# Nanobody substitutions against a Bacillales phosphoesterase

The nanobody covered a patch of a Bacillales phosphoesterase where an acidic stretch of loop and short helix lay beside β-strands bearing valine and leucine side chains. In the starting design, CDR2 ran along the strands and CDR3 reached the acidic stretch. Every structure and every effect on binding described here was predicted by computation, not measured.

Target sequence: MKIIVMSDSHGDQETVKAVSSLSGDATFHCGDSELSFDDPLLENIHTVRGNCDLDSRFPSSVLVEVGNKKVLAVHGHEHDVKRSLMMLYYTAKEQGADIVLFGHSHLYGAEMKDSILFLNPGSTRRPRGGREATYAVIEWDETVRVSFCNIKGELVDSVEMKNLL

Starting nanobody: QVQLQESGGGLVQAGGSLRLSCAAAGRSVDDYYMGWFRQAPGKEREFVGTMGKGGSSRYYADSVKGRFIISRDNAKNTVYLQMNSLKPEDTAVYYCAASGVLRYVPSAYAYWGQGTQVTVSS

A model of the two together, with the target as the first chain:
């Protein structure tokens, strides 16, 4: 299974178009797209509402089954993710999520807690911490591989995790 | 292009189960986002769930997640809605629909079945 994850694009239509053209079993945008809910660029993307999104038609969260895994996507602004992942972890346990996607901090990263993968793809436009603008690719079969790519599609960082499955 | 026909509706007691079928003709169900919608008396048609193209992903409205399961049988070109732990508020006409794009609203779906009535008694 393969999912494509982006976040915090802040009106960058060209990058959303490019990332959404990538092949995967599902595509997610973790919020702050600053696009209209019915924008054609968001067709075929599971998109949540971030704190900068004016369009209230976006859901605050989505839980998508991809293969046999439950993928929860939120923006994270209501979960205090800039300080701690604890609220998000509690939400993930309540919903039975195997993979949790979030944004808001503009800092890409992946960590495993209690067999739950927590992933921030970074920002496609406004990265923080001196890092590149990124999106993420998550692939799993018997193991889980996370790849962080720059907006040109070049690999920036990767992590392999064996405890998810 | 694709013609859809629902079946399997009926009367069921609260807590019971029912499986709806959506038989497709003209095109493969794999080519579409196959969605289920429902309309209660006096209310607008609402999203129930969708299956992604190729059948590898599923997404459900909050009101039904954990209780309803979308599946398919490609040999029969048919999509199913398994409804478990039914509640009186699930009473509605259920519609199968097909779209080329992923959306959660009725206006994004070009092809519709005729609907099948589900009534959940207390």
């Amino acid at each position: 299974m393969k999912i494509i994850v982006m976040s915090d694009s802040h009106g960058d239509q060209e990058t959303v178009k490019a990332v959404s053209s990538l092949s995967g079993d599902a595509t997610f945008h973790c919020g702050d797209s600053e696009l209209s809910f019915d924008d054609p660029l968001l067709e075929n993307i599971h998109t949540v509402r971030g704190n900068c999104d004016l369009d209230s038609r976006f859901p605050s969260s989505v839980l998508v089954e991809v293969g046999n895994k439950k993928v929860l996507a939120v923006h994270g602004h209501e979960h205090d993710v800039k300080r701690s992942l604890m609220m998000l972890y509690y939400t993930a346990k309540e919903q039975g999520a195997d993979i949790v996607l979030f944004g808001h901090s503009h800092l890409y990263g992946a960590e495993m807690k209690d067999s739950i993968l927590f992933l921030n793809p970074g920002s496609t436009r406004r990265p923080r911490g001196g890092r590149e603008a990124t999106y993420a690719v998550i692939e799993w079969d018997e193991t889980v591989r996370v790849s962080f790519c720059n907006i040109k599609g070049e690999l920036v960082d990767s992590v392999e995790m064996k405890n998810l499955l | 292009q694709v013609q859809l026909q629902e079946s399997g509706g009926g009367l069921v007691q609260a807590g019971g189960s029912l499986r709806l079928s959506c038989a497709a003709a003209g095109r493969s169900v794999d080519d579409y986002y196959m969605g289920w919608f429902r309309q209660a008396p006096g209310k607008e048609r609402e999203f129930v769930g969708t299956m992604g193209k190729g059948g590898s992903s599923r997404y459900y409205a909050d009101s039904v997640k954990g209780r309803f399961i979308i599946s398919r049988d490609n040999a029969k070109n048919t999509v199913y809605l398994q409804m478990n732990s039914l509640k009186p508020e699930d009473t509605a006409v259920y519609y199968c629909a097909a779209s080329g794009v992923l959306r959660y609203v009725p206006s994004a779906y070009a092809y519709w079945g005729q609907g099948t009535q589900v009534t959940v008694s207390s």

Residues are numbered sequentially along each chain, not by an antibody scheme. All substitutions were in the binder, and each variant was made from, and compared with, the best design so far.

## Tyr59 to Ile

Entry Tyr59 to Ile — predicted effect: strongly unfavorable for binding. In CDR2, Tyr59 had packed against the target's His46, Val62, Leu63 and Val64. With isoleucine, the binder could not be placed reliably on the target. Isoleucine is hydrophobic but shorter, so in this background it may have left too little side chain covering the patch. The starting design was retained.

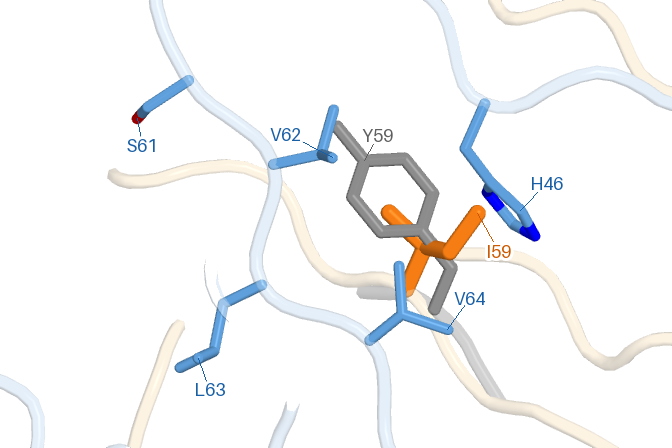
Tyr59 to Ile near target His46, Val62, Leu63 and Val64, with the old side chain gray, the new one orange and target residues blue. In every panel, a dashed line is a polar contact in that particular model; the description keeps to bonds found in a majority of the models.

## Arg103 to Met

In silico, the Arg103 to Met variant's affinity fell far below that of the starting design. In CDR3, Arg103 had hydrogen-bonded to the backbone of the target's Phe37, Asp38 and Asp39 and rested against Asp38 and Glu43. The variant had no dependable docking position. Methionine is also long and flexible, but it lacks the positive charge and hydrogen-bond donors that this acidic loop probably required.

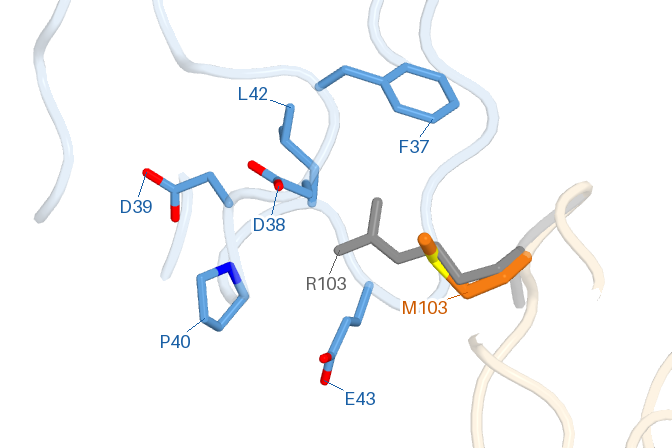
Arg103 to Met, overlaid on the earlier design's pose, with target Phe37, Asp38, Asp39 and Glu43.

## Ser57 to Trp

The Ser57 to Trp change was predicted to help binding. The CDR2 serine had only grazed the target's Asp25, Val64, Glu65 and Val66, whereas tryptophan packed against Ala26, His46, Val64 and Val66. Its broad ring likely covered a largely nonpolar surface that serine had left open.

Other contacts shifted too. The binder's Tyr59 gave up His46, and Ser56 left the target's Met1 and moved its hydrogen bond from the side chain of Asp25 to its backbone. In CDR3, Leu102 gained a backbone hydrogen bond with the target's Glu43, and Arg103 settled against Phe37. This variant became the best design so far.

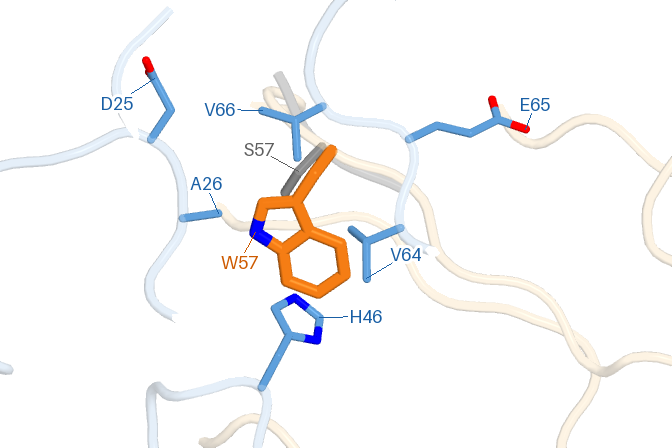
Ser57 to Trp with target Ala26, His46, Val64 and Val66.

## Ser56 to Leu and Tyr104 to Asn

With Ser56 to Leu and Tyr104 to Asn, the modelled binder appeared to bind much less tightly. In CDR2, Ser56 had hydrogen-bonded with the backbone of the target's Asp25 and Gly67. In CDR3, Tyr104 had hydrogen-bonded to His46 and packed against His46, Pro59 and Val62. No convincing complex emerged for the variant. Leucine may have crowded a polar site, or asparagine may have forfeited the ring's packing, but neither substitution was tested alone.

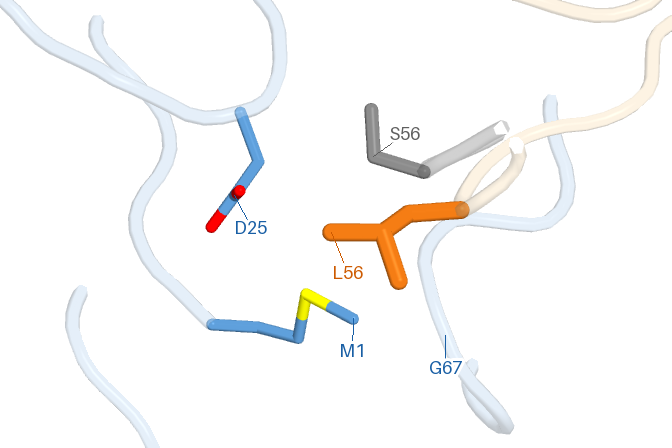
Ser56 to Leu, overlaid on the earlier design's pose, with target Met1, Asp25 and Gly67.

## Tyr59 to Asn

The Tyr59 to Asn variant was predicted to engage the target far less strongly than the best design so far. Tyrosine had packed on the target's Val62, Leu63 and Val64, while asparagine merely brushed the latter two. The binder's framework residue Lys65 gained packing on Leu63, but Arg103 lost its hydrogen bond to Asp38 and Tyr104 its packing on His46. A short polar amide was probably a poor match for this hydrophobic strand.

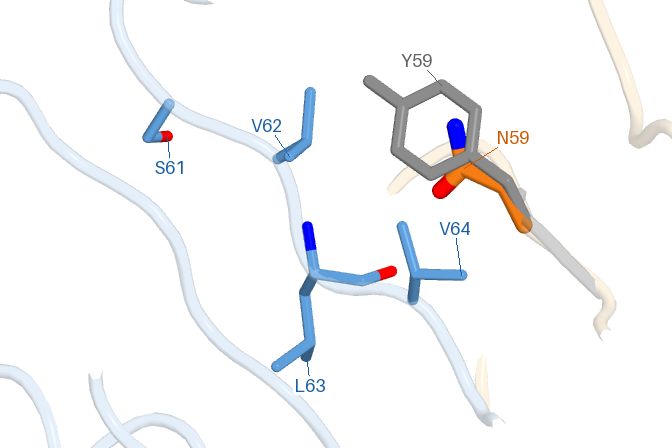
Tyr59 to Asn with target Val62, Leu63 and Val64.

## Tyr59 to Ile alongside Trp57

Entry Tyr59 to Ile, now with Trp57 present — predicted effect: neutral for binding. Isoleucine preserved the packing on the target's Val62, Leu63 and Val64, although the binder's Arg103 lost its hydrogen bond to Asp38. The same substitution had been very costly in the starting design. Plausibly, Trp57 had taken over the contact with His46 and made a large ring at position 59 dispensable. The best design so far kept its tyrosine.

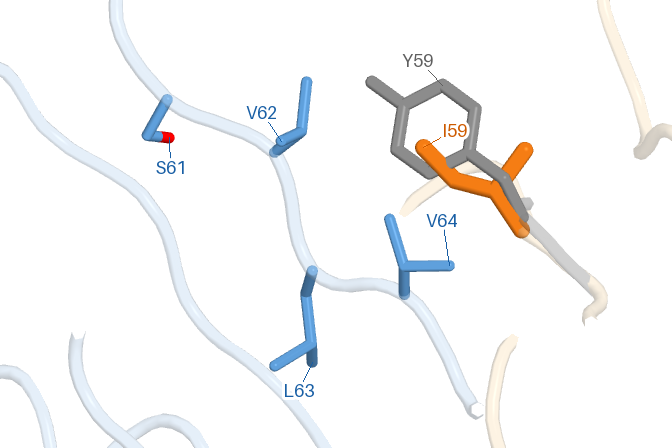
Tyr59 to Ile with target Ser61, Val62, Leu63 and Val64.

## Val105 to Met

In silico, the Val105 to Met variant's affinity declined relative to the best design so far. The CDR3 valine had scarcely reached the target's Phe37, and methionine packed against it. That added contact did not explain the decline, though ordering a longer, more flexible side chain may have carried a cost. Valine stayed.

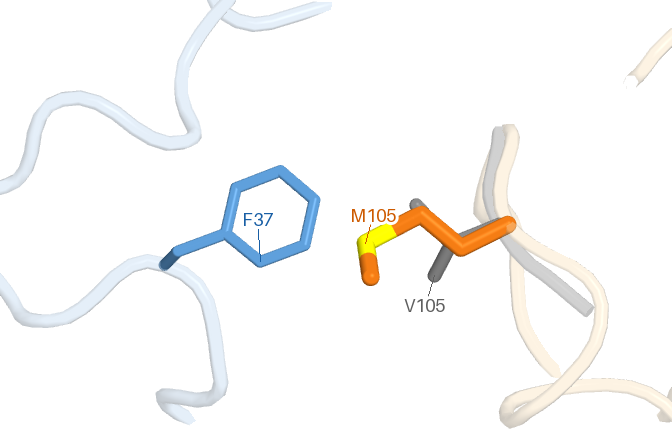
Val105 to Met beside target Phe37.

## Arg103 to Phe

The Arg103 to Phe change was predicted to hurt binding severely. Arginine had hydrogen-bonded to the backbone of the target's Phe37, Asp38 and Asp39 while packing on Phe37 and Glu43. With phenylalanine, the binder's position became uncertain. As with methionine, hydrophobic bulk apparently could not replace a charged hydrogen-bond donor.

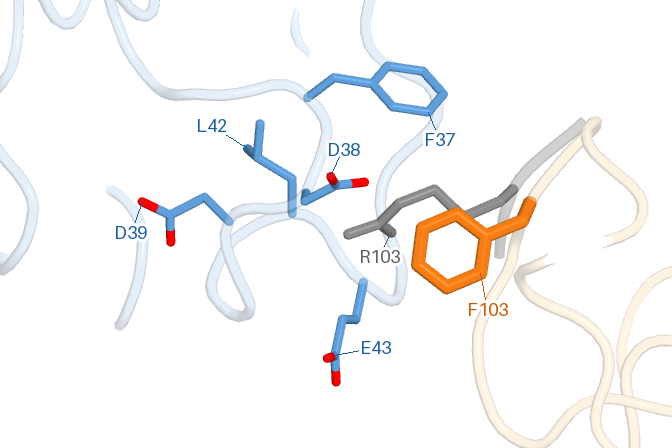
Arg103 to Phe, overlaid on the earlier design's pose, with target Phe37, Asp38, Asp39 and Glu43.

## Tyr59 to Ile and Leu102 to Ile

With Tyr59 to Ile and Leu102 to Ile, the modelled binder appeared to bind more tightly. Ile59 kept the packing on the target's Val62, Leu63 and Val64. In CDR3, Ile102 matched leucine's backbone hydrogen bond with Glu43 and its packing on Asn44, Ile45 and His46. The binder's Arg103 again lost its bond to Asp38.

Since Tyr59 to Ile alone had been neutral in this background, the gain pointed to Ile102, alone or in combination with Ile59. The contacts did not reveal why, but β-branched isoleucine favors an extended backbone and may have steadied the pairing with the target. Both substitutions were carried forward.

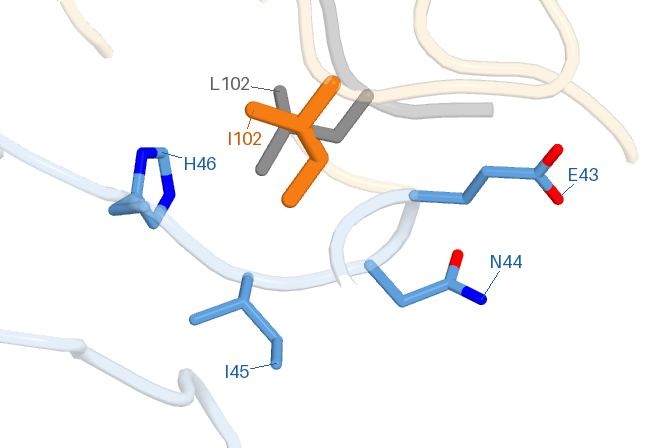
Leu102 to Ile with target Glu43, Asn44, Ile45 and His46.

## Ile102 to Thr

The Ile102 to Thr variant was predicted to engage the target much less strongly than the best design so far. Threonine kept the backbone pairing with the target's Glu43 and added a side-chain hydrogen bond to that backbone, but it no longer packed on Ile45. The binder's Ile59 also lost Val64, and Tyr104 lost the target's Pro59. Threonine is β-branched too, so branching seemed insufficient without hydrophobic bulk.

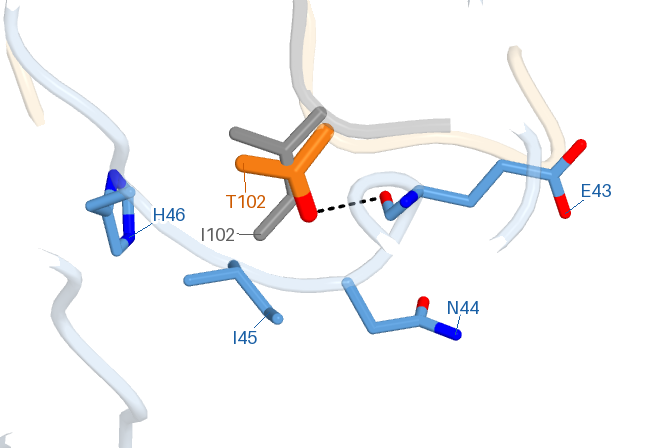
Ile102 to Thr with target Glu43, Asn44, Ile45 and His46.

## Ile102 to Met

Entry Ile102 to Met — predicted effect: unfavorable for binding. Methionine retained the backbone bond with the target's Glu43 and the packing on Ile45 and His46, but lost Asn44. The binder's Ile59 and Tyr104 again let go of the target's Val64 and Pro59, respectively. The penalty was smaller than with threonine, suggesting that hydrophobicity helped but that an unbranched chain fitted less well than isoleucine.

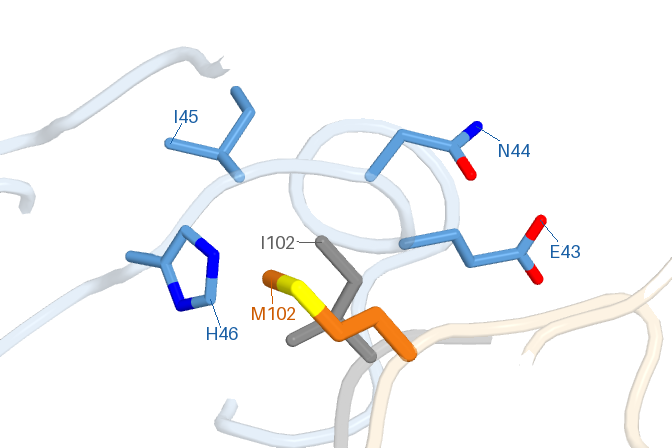
Ile102 to Met with target Glu43, Asn44, Ile45 and His46.

## Tyr33 to Asp

In silico, the Tyr33 to Asp variant's affinity dropped sharply relative to the best design so far. In CDR1, Tyr33 had hydrogen-bonded to the target's Asn44. With aspartate, no trustworthy binding arrangement was found. The substitution removed that bond and also put a negative charge near the target's Glu43, and this variant alone could not distinguish the two effects.

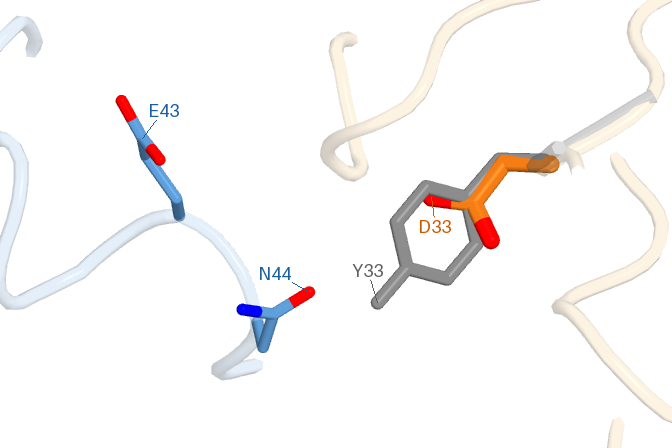
Tyr33 to Asp, overlaid on the earlier design's pose, with target Glu43 and Asn44.

## Ile59 to Tyr and Ile102 to Asn

The combined Ile59 to Tyr and Ile102 to Asn change was predicted to hurt binding. Tyrosine covered the target's Val62, Leu63 and Val64 as isoleucine had. Asn102 kept the backbone bond with Glu43 but lost the packing on Asn44, Ile45 and His46. New contacts from the binder's Tyr33 to Asn44 and from Arg103 to Asp38 did not compensate. Lost packing at position 102 was a plausible cause, though the pair could not be separated here. Both isoleucines stayed.

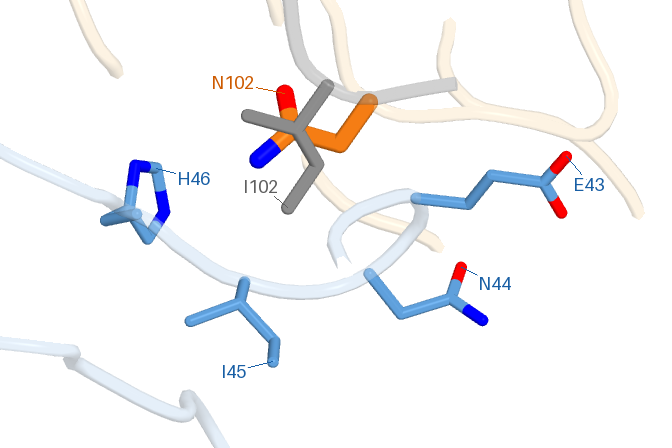
Ile102 to Asn with target Glu43, Asn44, Ile45 and His46.

## Tyr33 to Asn

With Tyr33 to Asn, the modelled binder appeared to bind more tightly. Asparagine gave up the hydrogen bond to the target's Asn44 and made no lasting target contact. The binder's Trp57 also lost Ala26, and Ile59 lost Val64, so the contacts did not account for the gain. Because asparagine resembles aspartate in size, the earlier penalty was more likely due to charge than to the missing tyrosine. This variant became the best design so far.

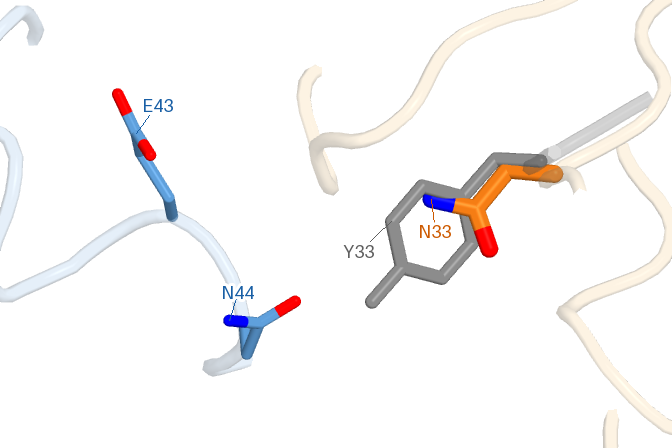
Tyr33 to Asn with target Glu43 and Asn44.

## Ile102 to Leu

The Ile102 to Leu variant was predicted to engage the target less strongly than the best design so far. Leucine kept the same backbone bond with the target's Glu43 and the packing on Asn44, Ile45 and His46. The binder's Arg103 gained a hydrogen bond to the backbone of Leu42, while Tyr104 lost the target's Pro59. This reversal supported a preference for isoleucine, probably reflecting shape, since the two residues are isomers.

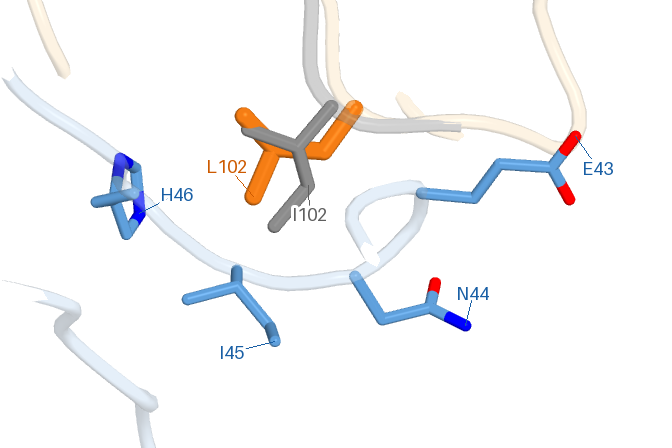
Ile102 to Leu with target Glu43, Asn44, Ile45 and His46.

## Arg58 to Asp

Entry Arg58 to Asp — predicted effect: strongly unfavorable for binding. In CDR2, Arg58 had paired backbone to backbone with the target's Glu65, and in the starting design it had also formed a salt bridge with that residue. The variant did not settle into a credible complex. Aspartate could in principle make the same backbone bond, so repulsion from Glu65 or a disturbed strand conformation was the likelier cause.

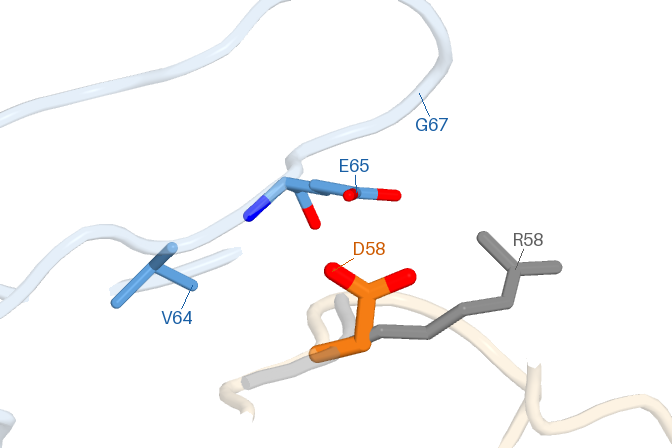
Arg58 to Asp, overlaid on the earlier design's pose, with target Val64, Glu65 and Gly67.

## Arg103 to Ile and Val105 to Thr

In silico, the affinity of the Arg103 to Ile and Val105 to Thr variant fell well below that of the best design so far. Arg103 had hydrogen-bonded to the backbone of the target's Phe37, Asp38 and Asp39, and Val105 had by now come to pack on Phe37. The variant's placement was unresolved. The result was consistent with the other losses of Arg103, but the contribution of Thr105 remained unknown.

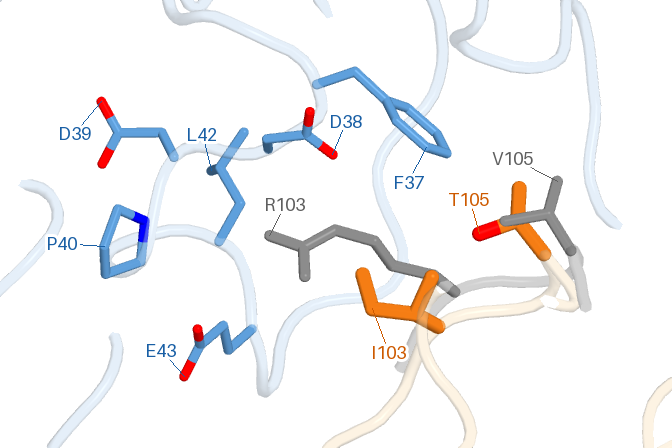
Arg103 to Ile and Val105 to Thr, overlaid on the earlier design's pose, with target Phe37, Asp38 and Asp39.

## Ile59 to Tyr

The Ile59 to Tyr change was predicted to hurt binding. Isoleucine had by this stage packed only on the target's Val62, and tyrosine reached Leu63 and Val64 as well. The broader contact did not explain the decline. The two residues had been on par before positions 33 and 102 changed, so the preference apparently depended on the rest of the binder. Isoleucine stayed.

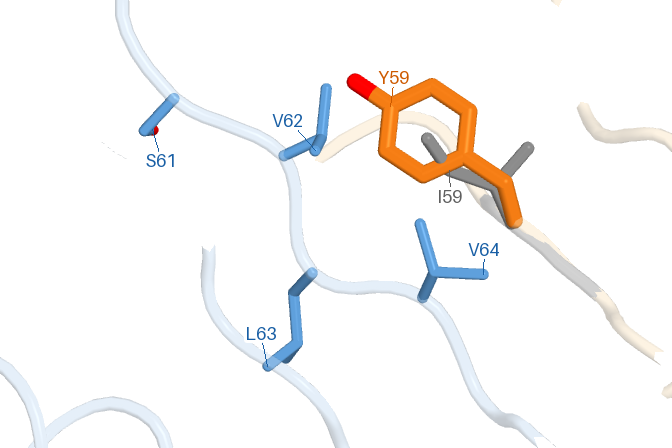
Ile59 to Tyr with target Val62, Leu63 and Val64.

## The resulting design

The best design overall carried Tyr33 to Asn, Ser57 to Trp, Tyr59 to Ile and Leu102 to Ile. It was predicted to bind far better than the starting design, with a confidently modelled interface.

Final nanobody: QVQLQESGGGLVQAGGSLRLSCAAAGRSVDDYNMGWFRQAPGKEREFVGTMGKGGSWRIYADSVKGRFIISRDNAKNTVYLQMNSLKPEDTAVYYCAASGVIRYVPSAYAYWGQGTQVTVSS

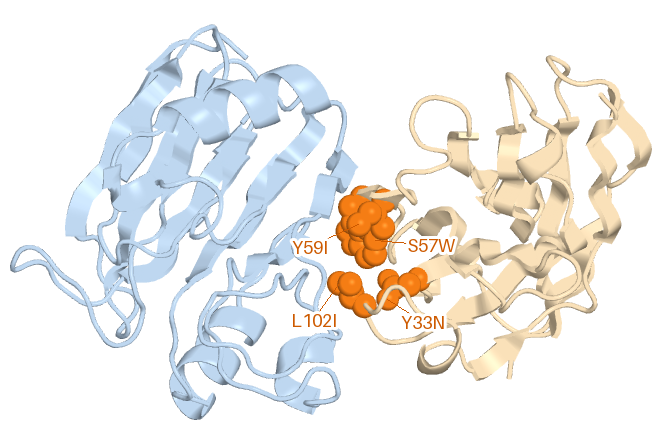
The whole final complex, with the target pale blue, the binder pale orange and side chains that differ from the start as orange spheres.

## What the predictions favored against this target

Along the target's strands, the predictions favored a large aromatic at binder position 57, where tryptophan covered His46, Val64 and Val66. Position 59 needed a hydrophobic side chain against Val62, and isoleucine served only once Trp57 was present. Arg58 was favored opposite the target's Glu65.

In CDR3, the predictions favored Arg103 for hydrogen bonding to the target's backbone from Phe37 to Asp39. At position 102, isoleucine suited Asn44, Ile45 and His46 better than leucine, methionine or threonine, and at 105 valine was preferred to methionine. The binder's Ser56 and Tyr104 were worth retaining, though they were tested only together. Val101 and Lys65 also contacted the target but were never varied. Position 33 did best with small, neutral asparagine.

The predictions argued against negative charge at binder positions 33 and 58, small polar side chains at 59 and 102, and hydrophobic replacements for Arg103. They also cautioned against choosing a residue simply for added contact, since Met105 and the restored Tyr59 each touched more of the target yet were predicted to bind less well.